# Reshaping a nanobody's interface with a Dabb family protein

The target was a Dabb family protein from Mycolicibacterium, possibly a single domain of it, and the binder was a 124-residue nanobody. All structures and verdicts on binding here were predicted by computer, and none was measured.

Target sequence: MPVAHVVTFTFKSNTPPESIAELSAALDELASETAALSYRHGADLNIRPGNADYSVTAVFEDEAAFNTYISSERHVQILHGLIEPLGENRSAVQFATTPYSFGHRIAYGPARPRALLD

Starting nanobody: QVQLVESGGGLVQAGGSLRLSCAASGRTSLILTMGWFRQAPGKEREFVAAIFTISGSTYYADSVKGRFTISRDNAKNTVYLQMNSLKPEDTAVYYCAAALKGLSRSSSENYDYWGQGTQVTVSS

Predicted complex (target, then binder):
């Protein structure tokens, strides 16, 4: 049963943009080391008021794959070294995703082939 | 528990070059930043350069930009400081430091582990 993992968090007041860039780069490295079906992260677009500042969203093949991710050295390093010191608030949920959802297909991995742009 | 050991210090003529090394050992997998600081006699310890271990991004004090280069071995446990165009004002004890948190990298209070230092002396 695939597991969706969604995290949102806000940064402490006056967090430097460079620190956010360091977090983003660190999450890119974590994504490259993780056997996730999908892994995305990014800053809020400020489309609506009251949003969090940043999110990670990922899908894992099963709960065991999620547990391997959450306990990995890179994840622990990022959590304690970046997310916790920079973060003000964090909310997270893991929920089961169904393979029978019509109109929703996981057609691509973390990146698309550039040839599709022609 | 992280141990840092600097090497490569010495005496050099103004305009010359030196390369400092810092070998890290122990529980190094949680290190986020490695940096160099220096302290001249009668002065406060000052930031020189830092490297973020995950992305390899580098940061320099204004006084050394364009002359010094910090780098890290792909084996992940050794950082270097290449010091070119040395001036007498660069004379100091150079310290390697490591941080476990991604806080301000130019503040010495944010670094958790420190080496014993290596003397660099630049003569005119």
């Amino acid at each position: 049963m695939p597991v969706a993992h969604v995290v949102t968090f806000t940064f402490k007041s006056n967090t430097p943009p460079e620190s956010i860039a360091e977090l983003s780069a660190a999450l890119d490295e974590l994504a490259s080391e993780t056997a996730a079906l999908s892994y995305r992260h990014g800053a809020d677009l400020n489309i609506r008021p009251g949003n969090a500042d940043y999110s990670v969203t990922a899908v894992f093949e099963d709960e065991a794959a999620f547990n391997t991710y959450i306990s990995s050295e890179r994840h622990v390093q990022i959590l304690h070294g970046l997310i916790e010191p920079l973060g003000e608030n964090r909310s997270a949920v893991q929920f089961a995703t169904t393979p029978y959802s019509f109109g929703h297909r996981i057609a691509y991995g973390p990146a698309r082939p550039r040839a599709l742009l022609d | 528990q992280v141990q840092l050991v600097e090497s490569g210090g010495g005496l050099v003529q103004a305009g010359g070059s030196l390369r400092l090394s810092c070998a890290a050992s122990g529980r190094t997998s949680l290190i986020l930043t490695m940096g160099w600081f220096r302290q001249a006699p009668g002065k406060e310890r000052e930031f020189v350069a830092a490297i973020f271990t995950i992305s390899g991004s580098t940061y320099y004090a204004d006084s050394v930009k364009g002359r010094f280069t910090i780098s890290r071995d792909n084996a992940k446990n050794t950082v270097y400081l290449q010091m070119n165009s040395l001036k007498p004002e660069d004379t100091a004890v150079y310290y390697c430091a490591a941080a476990l948190k991604g806080l301000s990298r130019s503040s010495s209070e944010n670094y958790d582990y420190w080496g014993q230092g290596t003397q660099v002396t630049v003569s005119s």

Residues are numbered sequentially along each chain, not by an antibody scheme.

The starting design lay across a helical face of the target. In CDR1, S29 touched target E73, L30 and L32 met target Q77, and the I31 backbone hydrogen-bonded to that glutamine. In CDR2, F52 rested against target E22 and A26, I54 reached from target A26 and E29 across to R74 and Q77, and Y59 hydrogen-bonded to E22. In CDR3, K101 leaned on target P85, G102 made a backbone hydrogen bond with target G81, and R105 touched target E18 and formed a salt bridge with E22.

Each mutant carried one mutation in the nanobody and was compared with the parent, the best design up to that point.

## L32I

L32, in CDR1, lay against target Q77, G81 and L82. With isoleucine there, the nanobody was predicted to bind better, and this mutant became the parent.

I32 kept Q77 and L82 but let go of G81. In CDR2, T53 gained a hydrogen bond to target Q77, and I54 reached target I78. Moving the side-chain branch nearer the backbone may have let both loops settle more snugly.

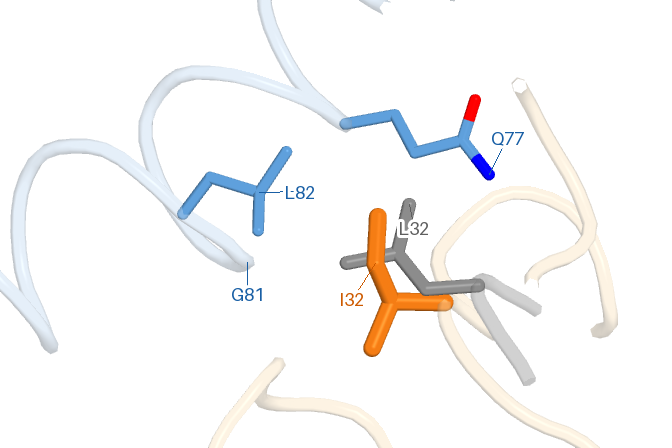
L32I beside target Q77, G81 and L82, with the old side chain gray, the new one orange and target residues blue, as in every close-up. The close-ups each come from a single predicted structure, whose polar contacts are dashed; the text goes by what most predictions agree on, which may be fewer bonds.

## F52Y

Tyrosine added a hydroxyl to F52, the CDR2 ring resting on target E22. The score was essentially unchanged, and the parent stayed.

Y52 touched the same glutamate, which suggests that the ring did the work and the hydroxyl added little.

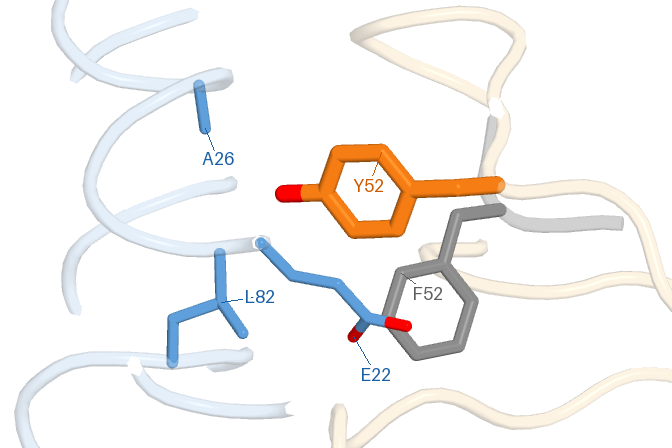
F52Y near target E22, A26 and L82.

## T33I

T33, in CDR1, had no steady contact with the target. Replacing it with isoleucine was computed to be favorable, and the mutation was carried forward.

I33 made no steady contact either, so the interface does not explain the gain. The more hydrophobic side chain may have supported the loops from within.

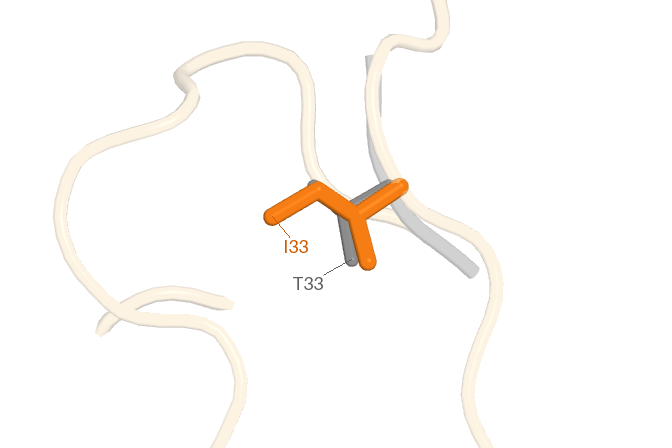
T33I, with no target residue close enough to be drawn.

## I54N

I54, in CDR2, now lay among target A26, E29, R74, Q77 and I78. The asparagine mutant scored far below the parent and was discarded.

The model could not place it on the target with confidence. A small amide probably offered too little nonpolar surface to cover A26, I78 and the carbon stems of the surrounding polar residues.

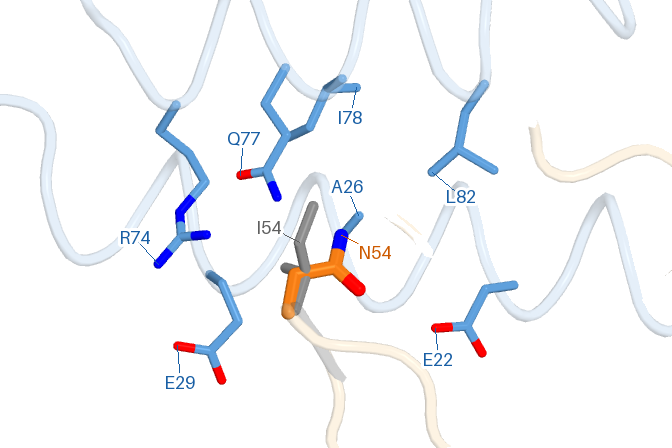
I54N laid onto the parent's pose, among target E22, A26, E29, R74, Q77, I78 and L82.

## F52G

Glycine removed the F52 side chain that lay against target E22. By the score, this mutant was inferior, so phenylalanine stayed.

G52 only grazed E22, while the G102 backbone gained a hydrogen bond to target S19. That bond apparently could not repay the loss of the ring.

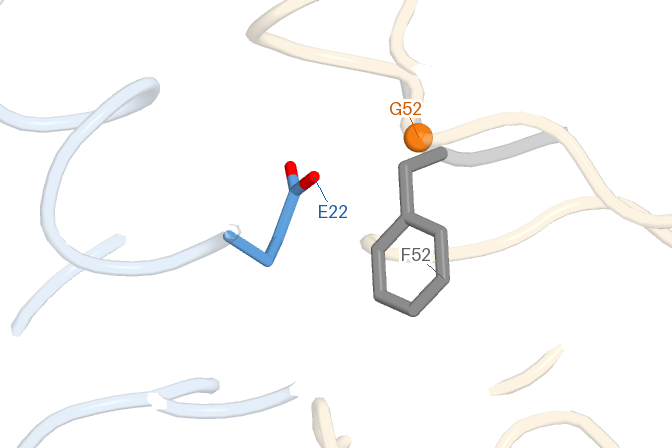
F52G next to target E22.

## I54D

Aspartate was tried in place of I54, amid target A26, E29, R74, Q77 and I78. The mutant was much less likely to bind, by the model, and was set aside.

No reliable binding arrangement emerged. Aspartate might in principle pair with R74, but it is as small as asparagine, costly to strip of water, and liable to be repelled by E29.

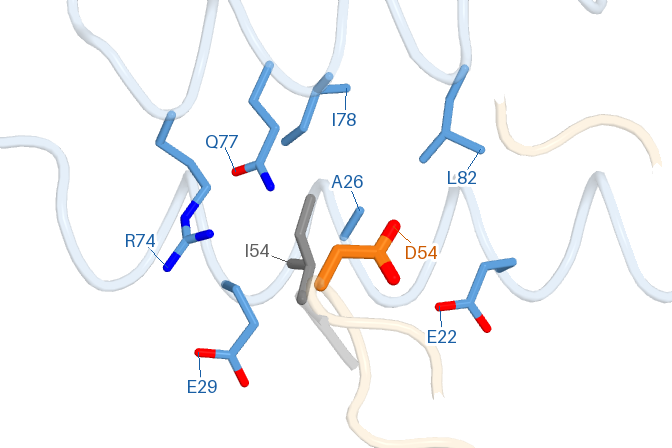
I54D laid onto the parent's pose, surrounded by target E22, A26, E29, R74, Q77, I78 and L82.

## L103N

L103, in CDR3, touched target P85. The asparagine mutant scored above the parent and replaced it, bringing the retained set to L32I+T33I+L103N.

N103 still touched P85, so the contacts offer no clear reason. If the position is partly exposed, an amide may suit it better than leucine.

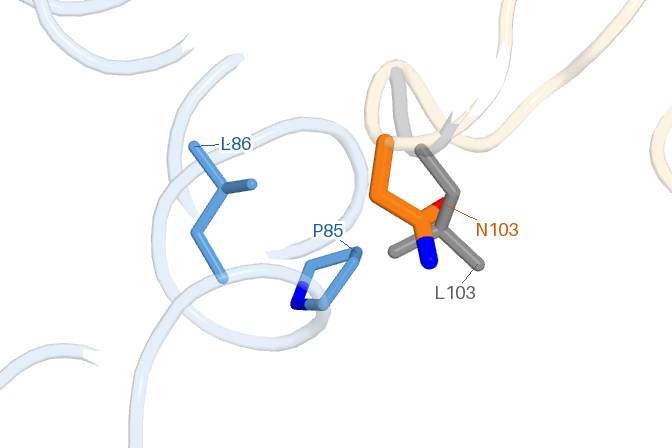
L103N near target P85 and L86.

## I32L

This mutation restored the original leucine in place of I32, which contacted target Q77 and L82. The reversal was computed to be unfavorable, and isoleucine was kept.

L32 regained target G81 and held the other two contacts. Isoleucine had now prevailed in two backgrounds despite touching less, so its shape probably mattered more than its reach.

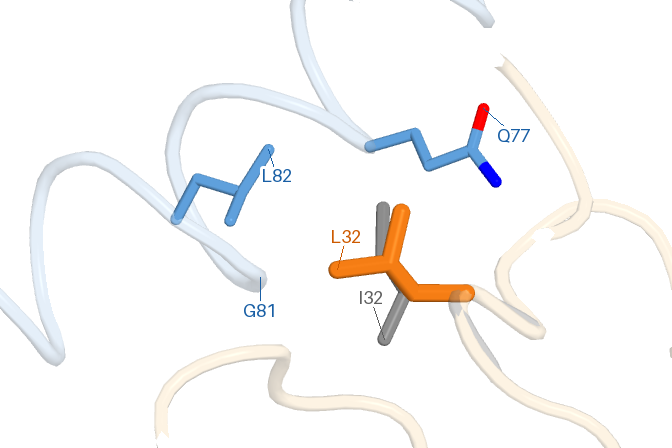
I32L beside target Q77, G81 and L82.

## R105S

In this parent, R105 of CDR3 formed a salt bridge with target E18. Shortened to serine, it gave a mutant that was predicted to bind worse and was dropped.

S105 hardly reached E18, although Y59 came into contact with that glutamate. The likely cost was the lost charge pair, which a short, neutral side chain cannot supply.

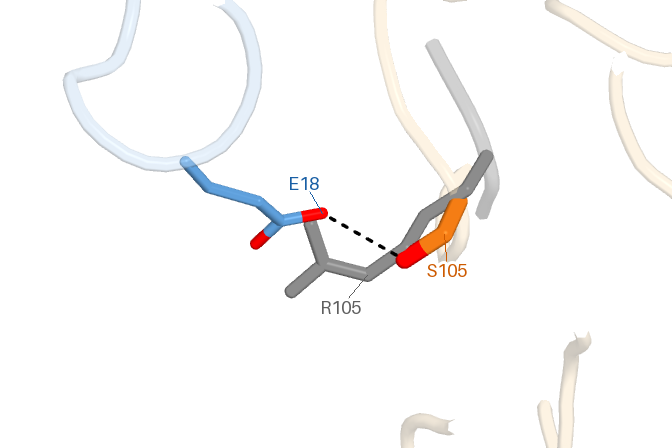
R105S next to target E18.

## I54Y

Tyrosine replaced I54, which spanned target A26, E29, R74, Q77 and I78. The mutant was superior by the score and became the new parent.

Y54 gave up I78, kept the other partners and added target E22 and A25. It hydrogen-bonded to R74 and Q77, and through its backbone to E22. The ring plausibly preserved the nonpolar cover while the hydroxyl engaged the polar rim.

CDR1 adjusted too. The S29 and L30 backbones took over from I31 in hydrogen-bonding to target Q77, L30 stopped leaning on target V76 and Q77, and I32 reached E22.

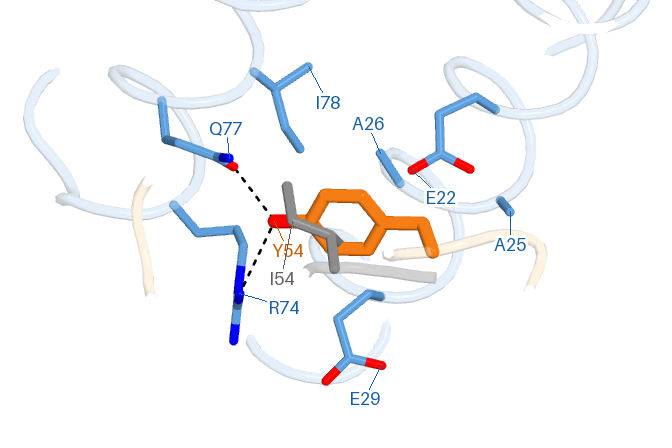
I54Y among target E22, A25, A26, E29, R74, Q77 and I78.

## F52I

F52, now touching target E18 and E22, was changed to isoleucine. The model rated the mutant far less likely to bind, and the parent was retained.

Its position on the target was uncertain. Together with the tyrosine and glycine results, this suggests a need for a flat aromatic ring, beyond mere hydrophobicity. The contacts do not show why isoleucine cost more than glycine had in an earlier parent.

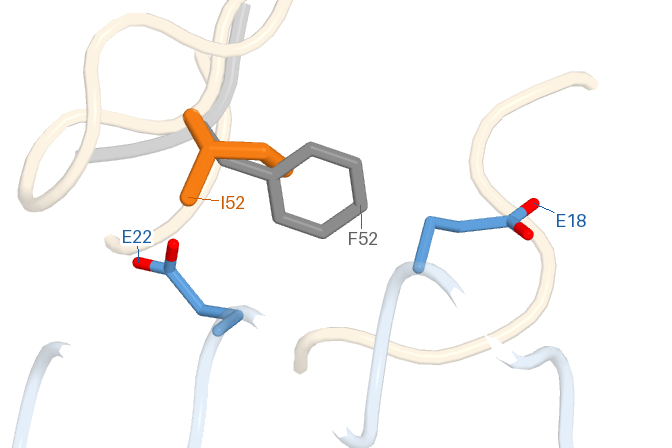
F52I laid onto the parent's pose, by target E18 and E22.

## Y54K

Lysine replaced Y54, which touched target E22, A25, A26, E29, R74 and Q77. This was computed to be strongly unfavorable, so tyrosine remained.

The model found no trustworthy placement. Despite the nearby glutamates, a slender, charged chain probably filled the site poorly and may have been repelled by R74.

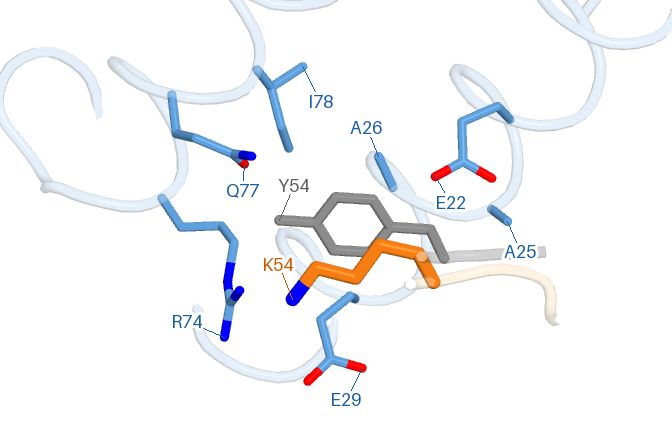
Y54K laid onto the parent's pose, among target E22, A25, A26, E29, R74, Q77 and I78.

## G102N

G102, in CDR3, hydrogen-bonded through its backbone to target S19 and G81. Asparagine there scored far below the parent and was not kept.

N102 still bonded to both, but its neighbors shifted. I32 traded target E22 for Q77 and G81, K101 gained G81, Y59 lost target E18, and N103 lost target P85. Glycine may be needed for a close approach or a backbone bend that asparagine disturbs.

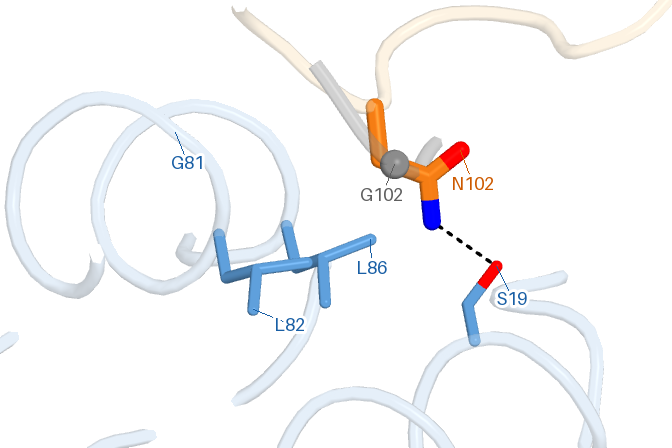
G102N near target S19, G81, L82 and L86.

## T53I

T53, in CDR2, made a backbone hydrogen bond to target E22. The isoleucine mutant proved inferior by the score, leaving the parent in place.

The backbone bond survived, and S55, S57 and R105 gained contacts with target A21, E18 and P16, respectively. However, L30 lost its hydrogen bond to target Q77, and Y59 left E18. The bulkier side chain may have nudged the loops into a poorer fit.

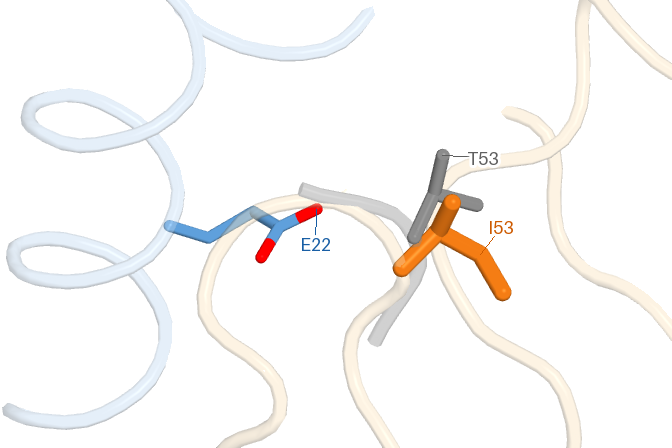
T53I next to target E22.

## K101L

K101, in CDR3, leaned on target P85. With leucine instead, binding was predicted to be worse, and lysine was kept.

L101 also touched P85, leaving the decline unexplained by contacts. As at position 103, a polar residue fared better than leucine, perhaps because this edge stays partly in water.

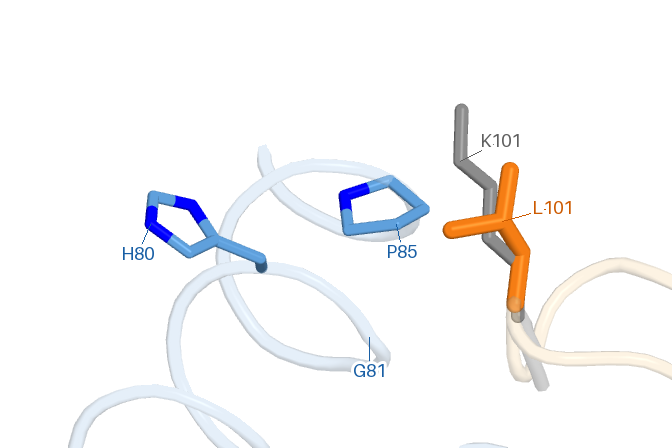
K101L near target H80, G81 and P85.

## The final design

The best design overall was L32I+T33I+I54Y+L103N. It scored far above the starting nanobody, and its interface was predicted with confidence.

Final nanobody: QVQLVESGGGLVQAGGSLRLSCAASGRTSLIIIMGWFRQAPGKEREFVAAIFTYSGSTYYADSVKGRFTISRDNAKNTVYLQMNSLKPEDTAVYYCAAALKGNSRSSSENYDYWGQGTQVTVSS

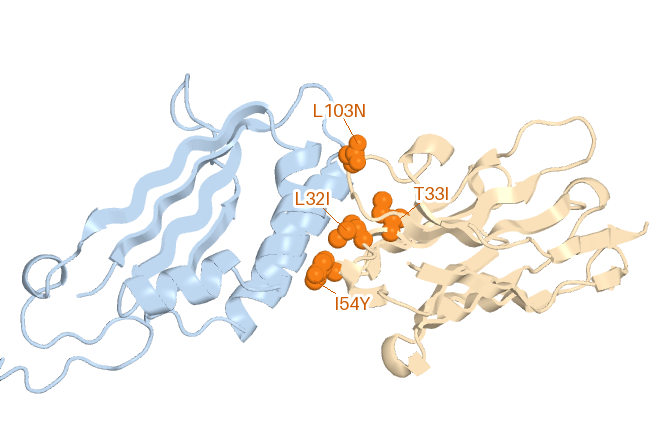
The final complex, with the target pale blue, the nanobody pale orange and side chains that differ from the start shown as orange spheres.

## What this target wants from a binder

The predictions favored an interface built around CDR2. Position 54 needed bulk and nonpolar surface between the target helices bearing A26 and Q77. Isoleucine served, and tyrosine did better, adding hydrogen bonds to target R74 and Q77. Position 52 favored phenylalanine or tyrosine against target E22. That glutamate also took hydrogen bonds from binder T53, Y54 and S55.

In CDR1, the model preferred isoleucine at 32, against target L82, and at 33, where there was no steady contact. The backbones of positions 29 and 30 held target Q77. In CDR3, it favored glycine at 102 against target S19 and G81, arginine at 105 opposite target E18, and polar K101 and N103 beside target P85.

The mutations predicted to cost most were asparagine, aspartate or lysine at 54, isoleucine at 52, and asparagine at 102. Glycine at 52, isoleucine at 53, serine at 105 and leucine at 32, 101 or 103 were also disfavored.